Designing a minibinder against a Desulfurobacterium diguanylate cyclase

The target is a diguanylate cyclase from Desulfurobacterium, or possibly one domain of it.

Target sequence: MLSEKIKKKILPYGKFTETFIIDEFSFDFFAFLETNLVHTTFFIKDYEIKSYFYIFGKRFHQLYLDDFKEILNISLSVSKKLLKTPEDHYLSTFIFILETEKTEEKVIETIQKTLISKSIWFGLKGSYKVGFVLSFKEKLFYPEEIKPFLSWLLD

Starting binder sequence: VDYYTLTFPGGKRRVRLPVSRRRRFRRRRFSRRGRRRGRAALDENDFYELIADMLELDDERARQ

The predicted pose of the binder on its target:
């Protein structure tokens, strides 16, 4: 199951919670990763940035376009509520992993083209992104931009 | 001489990755600037690749 794979990958570095509820909406799991990246040159700290990954899972019996539009709106609301913006904030990535038994090609195509990006404080506190992973018939569909991270997470 | 250090305040690991500074600057950087300029110069796609590389490196060390 994807949840067990994600839990195994996340726990050495971050936190994993089964059953996550926010504003009456329920996710099957929530994983959270806080990263602090320091670039050092000539033995001097050049810059330090803080970035977050918020990873949600939810199973569906079916996910047609109307269902996806509903979860998209919820996901945008949840992302905005959970967003942390510390002083050195660079990038937050919200990933909603949707597992379904039934879907349609339009949803698959839409997910692959959907990576919402928003600036925070006119860019002074970085940005955040919201993207989706669709799991259907043991295949994964997602926007290409987050593939490097997903390749690690879902290996 | 350049390197990245990745830490995880919610976890217990840290990862260090030596990287060529010239490759990073050739792709991104056109001026000398403080911390905000350097942060603005890091391409978000390169960030995902960098984080993934560092996490994969740490996974490999943990298996050994």
């Amino acid at each position: 199951m994807l949840s067990e794979k994600i839990k195994k990958k996340i726990l050495p570095y971050g936190k994993f919670t089964e059953t996550f509820i926010i504003d009456e909406f329920s996710f099957d799991f929530f994983a959270f990763l806080e990263t602090n990246l320091v670039h050092t040159t000539f033995f001097i700290k050049d810059y330090e940035i803080k970035s977050y990954f918020y990873i949600f899972g939810k199973r569906f019996h079916q996910l047609y376009l109307d269902d996806f539009k509903e979860i998209l709106n919820i996901s945008l609301s949840v992302s905005k509520k959970l967003l942390k913006t510390p002083e050195d904030h660079y990038l937050s990535t919200f990933i909603f992993i949707l597992e379904t038994e039934k879907t349609e090609e339009k949803v698959i195509e839409t997910i692959q083209k959907t990576l919402i990006s928003k600036s925070i404080w006119f860019g002074l506190k970085g940005s955040y992104k919201v993207g989706f992973v669709l799991s259907f018939k043991e295949k994964l569909f997602y926007p290409e931009e987050i593939k490097p991270f997903l390749s690690w997470l879902l290996d | 001489v350049d390197y990245y250090t990745l830490t995880f305040p919610g976890g217990k690991r840290r990862v260090r990755l030596p990287v060529s500074r010239r490759r990073r600057f050739r792709r991104r950087r056109f001026s000398r600037r403080g911390r905000r300029r350097g942060r603005a110069a890091l391409d978000e796609n390169d960030f995902y690749e960098l984080i993934a590389d560092m996490l994969e490196l740490d996974d490999e060390r943990a298996r050994q």

Every structure and effect on binding below is a computed prediction, presumably a reasonable guess, and none has been measured.

Would you expect D43P/E44Q to help the starting binder, our reference, engage the target? No, predicted engagement seems unaffected. Binder Q44 gives up the salt bridge from E44 to target K129, but keeps a hydrogen bond to target S127 and adds one from its backbone to target Y90, perhaps an even trade. Binder position 43 only grazes Y90 either way.

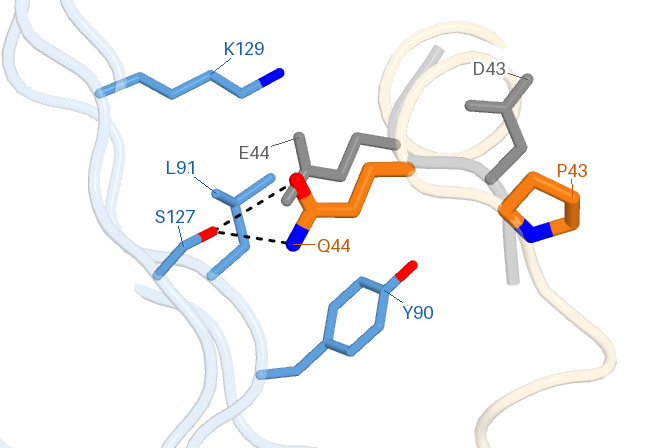
E44Q and D43P, with old side chains gray, new ones orange, and target Y90, L91, S127 and K129 blue. Dashes in these pictures mark polar contacts in a single prediction; only those that persist from model to model count as bonds in the text.

Is the R13H/Y48R version a better binder than the reference? No, it is predicted to be much poorer. Binder Y48, in the third helix, lies against target F53, L91, K129, I146 and P148 and hydrogen-bonds to T93. Arginine reaches the backbone of target E145, but of the old partners keeps only F53 and I146. Binder H13 still meets target Y13, so the likelier cause is a charge replacing a ring in a largely nonpolar pocket.

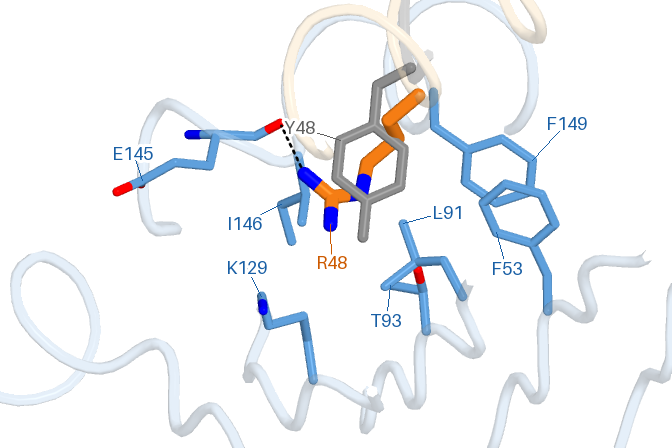
Y48R among target F53, L91, T93, E145 and I146.

Does R35I/R39K/L42N show enhanced affinity over the reference? No, the computed affinity is comparable. In a binder loop, R39 rests on target I49 and Y90, and L42 also holds Y90, while binder R35 just brushes target D46. None of the replacements keeps a lasting contact, which suggests these interactions are dispensable.

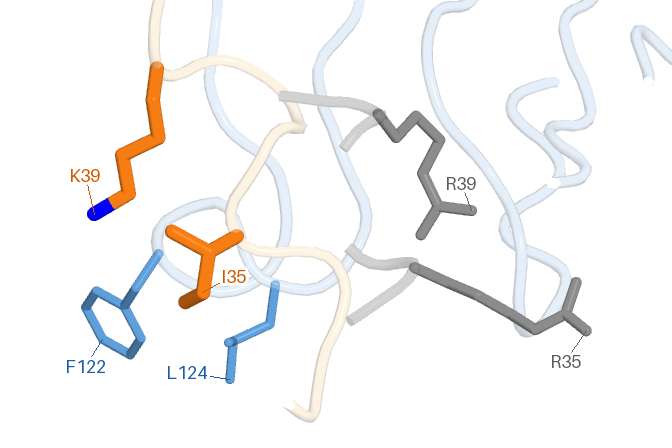
R39K and R35I, with the old binder overlaid on the new pose and target F122 and L124 drawn.

What does T7I/N45T do to target engagement? Probably nothing, according to the prediction. Binder position 7, in the first strand, pairs with target N36 backbone to backbone, which isoleucine can do as well as threonine. Binder position 45 only skims target E145 before and after.

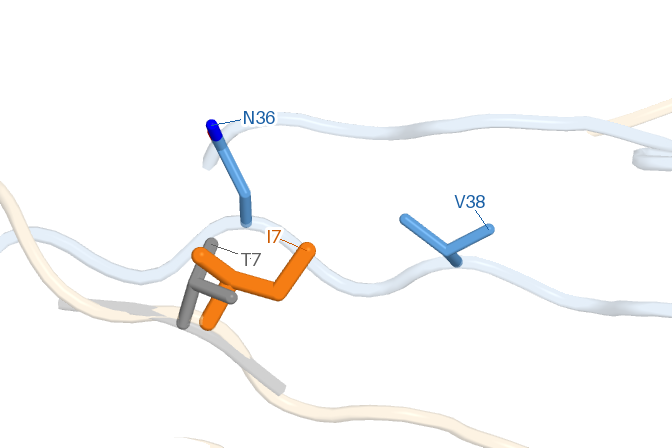
T7I beside target N36 and V38.

Is F8I/F47V an upgrade over the reference? No, it is modelled as a sideways move. Binder F8 covers target Y13, L33 and T35, whereas isoleucine reaches only Y13. Binder F47 spans target L37, S51, F53, Y90 and L91, whereas valine reaches only Y90. New contacts, such as binder I51 with target T35, may compensate, but they do not fully explain why losing both rings is tolerated.

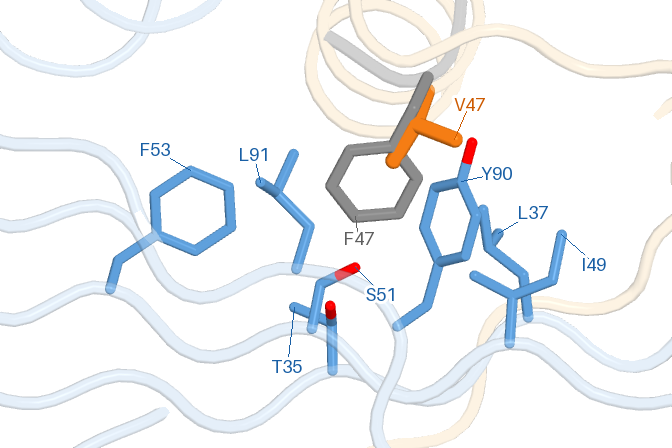
F47V facing target L37, S51, F53, Y90 and L91.

How does R35W/I51P/E56Y alter the way the binder recognises the target? Predicted recognition worsens sharply, and the binder cannot be placed reliably. In the reference, binder I51 touches target F53 and binder E56 touches target W152, both from the third helix. Proline lacks the backbone hydrogen a helix needs, making I51P the natural suspect, although the two bulky additions could contribute.

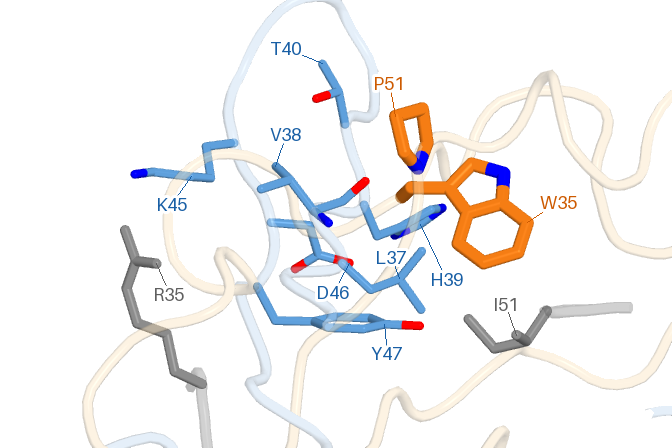
I51P and R35W overlaid on the earlier design's pose, with target L37, H39, D46 and Y47.

Would you expect F47V/Y48R/L55E to help the binder engage? No, it should hinder engagement severely, and no dependable bound arrangement emerges. Binder L55 normally lies against target Y13 and W152, so this design puts charges at two largely nonpolar sites. Since F47V is tolerated in an earlier design, Y48R and L55E look more likely to be responsible.

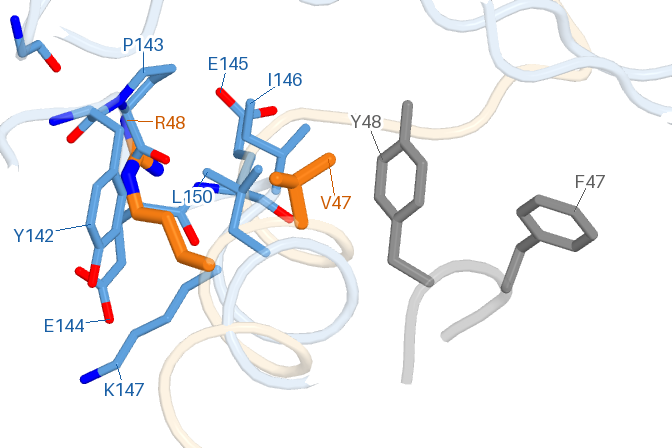
Y48R and F47V overlaid on the earlier design's pose, with target Y142, E145, I146 and K147.

Does the R21K/Y48K version bind better than the reference? No, it is predicted to bind far more poorly, and its position on the target is uncertain. Binder R21 has no stable target contact, and lysine preserves its charge. That points to Y48K, whose flexible, charged chain presumably cannot replace a ring between target L91, I146 and P148.

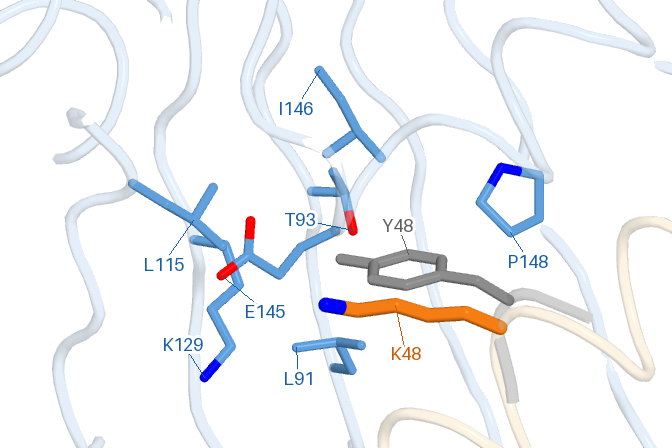
Y48K near target L91, T93, K129, I146 and P148.

Is affinity enhanced in the E44H/Y48N design? No, predicted affinity is diminished. Binder N48 still hydrogen-bonds to target T93 and touches F53, but loses the rest of the tyrosine's packing, and binder F47 slips off target F53 and L91. Binder H44 sits against target Y90, L91 and K129 without the salt bridge. The changes are not separated, but a hydrogen bond at position 48 seems insufficient without the ring.

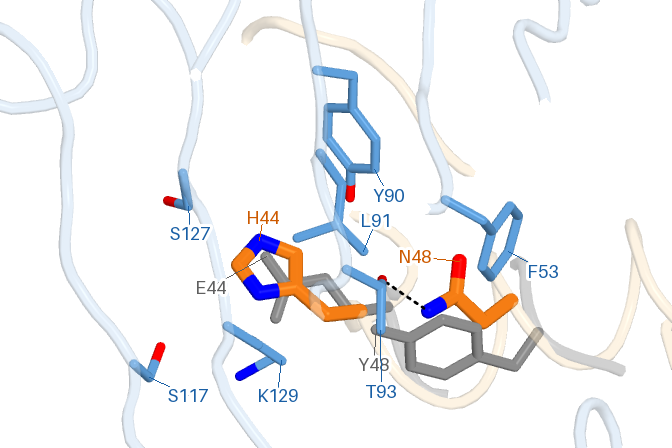
Y48N and E44H with target F53, Y90, L91, T93 and K129.

What consequence would you predict for R39F/E56V? Probably no change in engagement. Binder F39 keeps the contact with target I49 but not Y90, and binder V56 leans on target W152 as the glutamate does. Binder Y4 also loses its hydrogen bond to target Y47. Making these positions nonpolar appears to bring no net benefit.

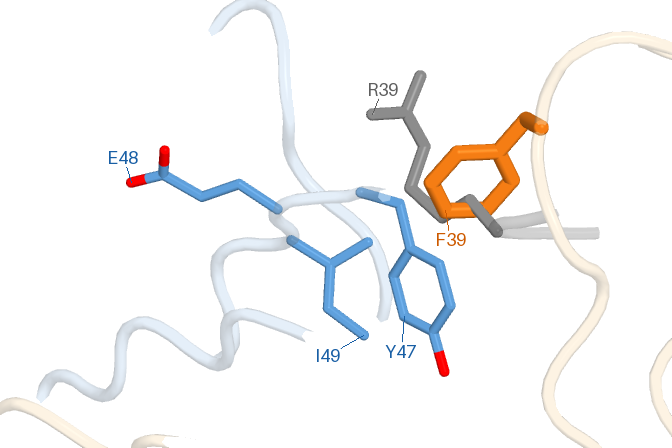
R39F near target Y47, E48 and I49, with the old binder overlaid on the new pose.

Does F47Q/L55Q upgrade the reference? No, it is a large predicted downgrade, with no trustworthy model of the complex. Binder F47 ordinarily covers the patch around target L37 and F53, and binder L55 meets the rings of target Y13 and W152. Polar amides plausibly suit these surfaces poorly, though either change could dominate.

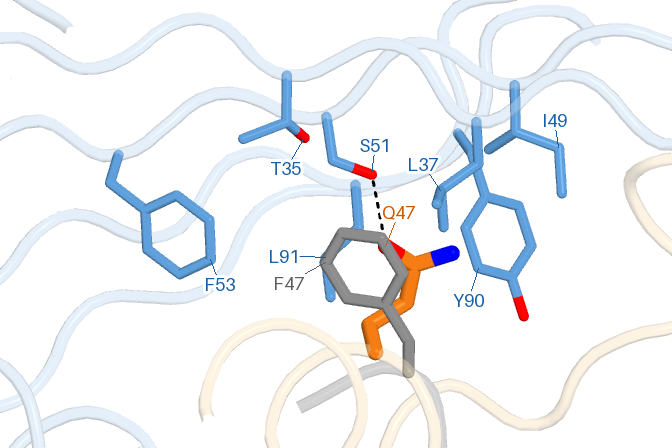
F47Q with target L37, I49, F53, Y90 and L91.

How does E44H/D59E affect recognition of the target? Predicted recognition improves, and this design becomes the reference. Binder H44 trades the salt bridge with target K129 for a hydrogen bond, lets go of target S127 and adds packing against Y90. The longer binder E59 keeps the salt bridge to target K9 and the hydrogen bond to W152, and now lies against W152, though it loses its bond to Y13. Closer packing at either end of the helix may explain the gain. E44H also appears in the poorer E44H/Y48N design, which further implicates Y48N there.

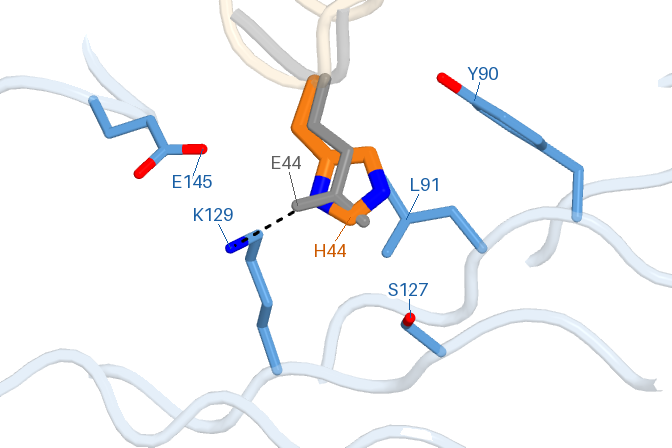
E44H beside target Y90, L91, S127 and K129.

Should G10A/G11S/A40R help the new reference engage the target? Yes, it is expected to help, and these changes join E44H/D59E in the reference. None of the replaced binder residues has a lasting target contact. Now S11, in the loop after the first strand, hydrogen-bonds to the backbone of target P12 and rests on Y13. Binder A10 just grazes target Y13, G14 and K15, as binder R40 does target Y47. The serine is a plausible contributor, and replacing glycines may also steady the loop, but no change is tested alone.

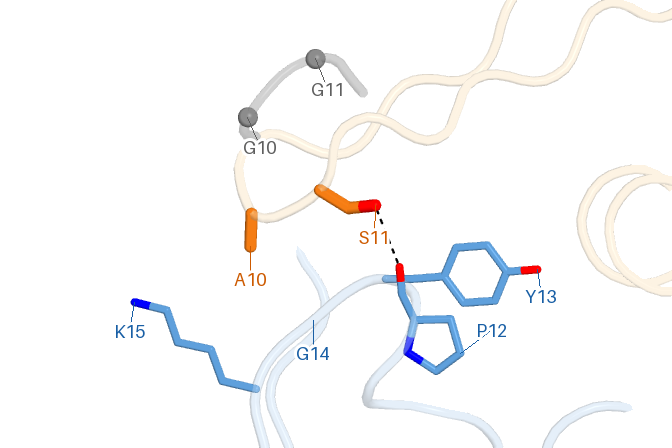
G11S and G10A near target P12, Y13, G14 and K15, with the old binder overlaid on the new pose.

Is the L6A/H44N version the better binder? No, it is computed to be much poorer than the reference. Binder L6 packs from the first strand against target T35 and L37, while alanine hardly reaches the target. Binder N44 still touches target K129 but loses the hydrogen bond and the packing against Y90 and L91. Either loss, or both, could account for the drop.

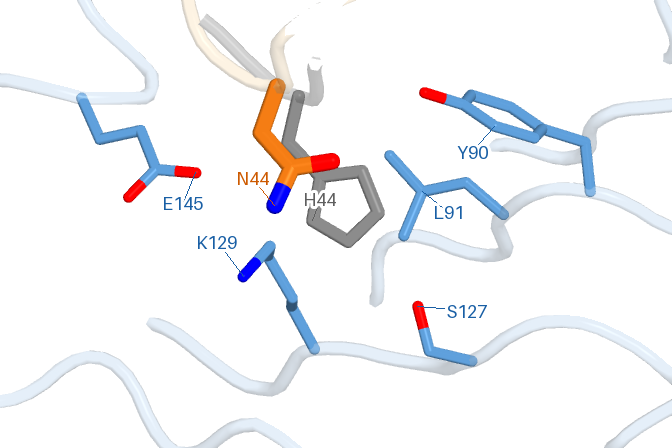
H44N beside target Y90, L91, S127 and K129.

Does E49D/I51V enhance affinity over the reference? No, modelled affinity is comparable. Both changes shorten a side chain in the binder's third helix. D49 nearly loses touch with target P148, while V51 still reaches target F53. Modest trimming that preserves the chemistry seems acceptable here.

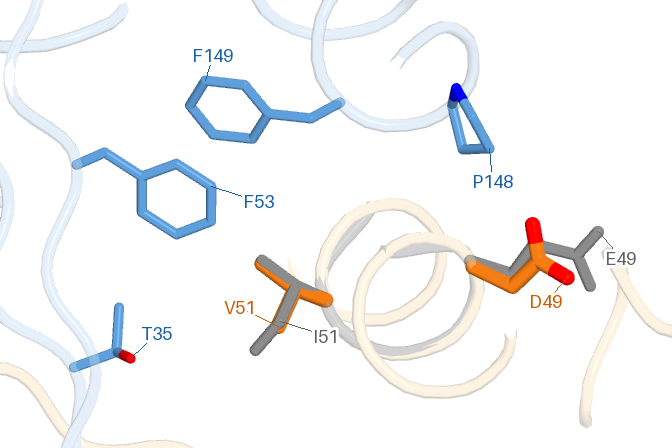
I51V and E49D with target T35, F53, P148 and F149.

What would F8V/Y48L mean for target engagement? It is predicted to be far weaker. Binder L48 retains only target F53 and cannot hydrogen-bond to T93, suggesting that being nonpolar is not enough for this pocket. Binder V8 loses target L33 and T35, and nearby binder S11 loses its bond to target P12. Both sites may share the blame.

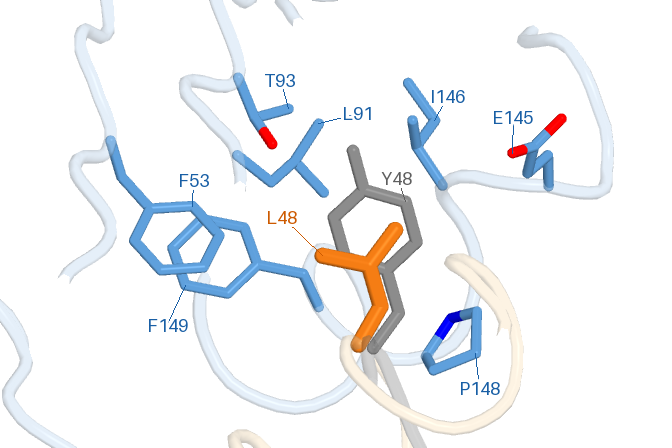
Y48L among target F53, L91, T93, I146 and P148.

Is F8V/A62R an upgrade for binding? No, it is a predicted downgrade from the reference. Binder R62 gains a contact with target P12 that alanine lacks, but V8 again keeps only target Y13, and the bond from binder S11 to target P12 again disappears. F8 may help position this loop. That would fit the tolerance of F8I earlier, when there is no S11 bond to lose, although isoleucine is also larger than valine.

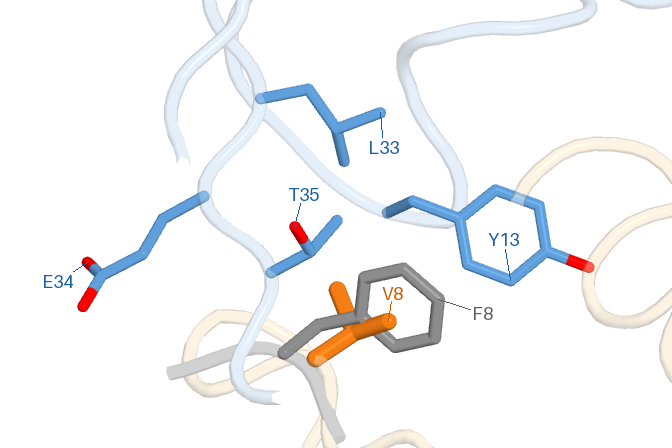
F8V beside target Y13, L33, E34 and T35.

The best design overall carries G10A/G11S/A40R/E44H/D59E. It is predicted to bind far better than the starting binder, and its interface is modelled with confidence.

Final binder sequence: VDYYTLTFPASKRRVRLPVSRRRRFRRRRFSRRGRRRGRRALDHNDFYELIADMLELDEERARQ

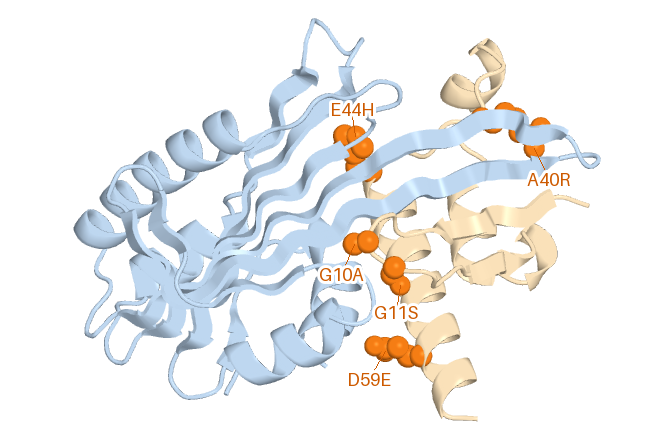
The final complex, with the target pale blue, the binder pale orange and side chains that differ from the start as orange spheres.

Against this target, the predictions favor a binder that pairs a strand with target N36, V38 and T40 and lays a helix across the neighboring nonpolar surface. The strand pairing uses the backbone, so binder position 7 accepts threonine or isoleucine, while L6 seems worth keeping for its side-chain packing. The clearest preference is for tyrosine at binder position 48, with its ring among target F53, L91, I146 and P148 and a hydrogen bond to T93. Every design that replaces it fares worse, though always alongside other changes.

The predictions also favor nonpolar side chains at binder positions 47, 51 and 55, with valine tolerated at the first two. They favor binder H44 beside target Y90 and K129 together with binder E59 beside target K9 and W152, and a loop carrying F8, A10 and S11 near target P12 and Y13. They argue against charged or smaller residues at binder position 48, polar replacements for F47 and L55 together, proline within the third helix, valine at position 8, and shrinking L6 and H44 at once.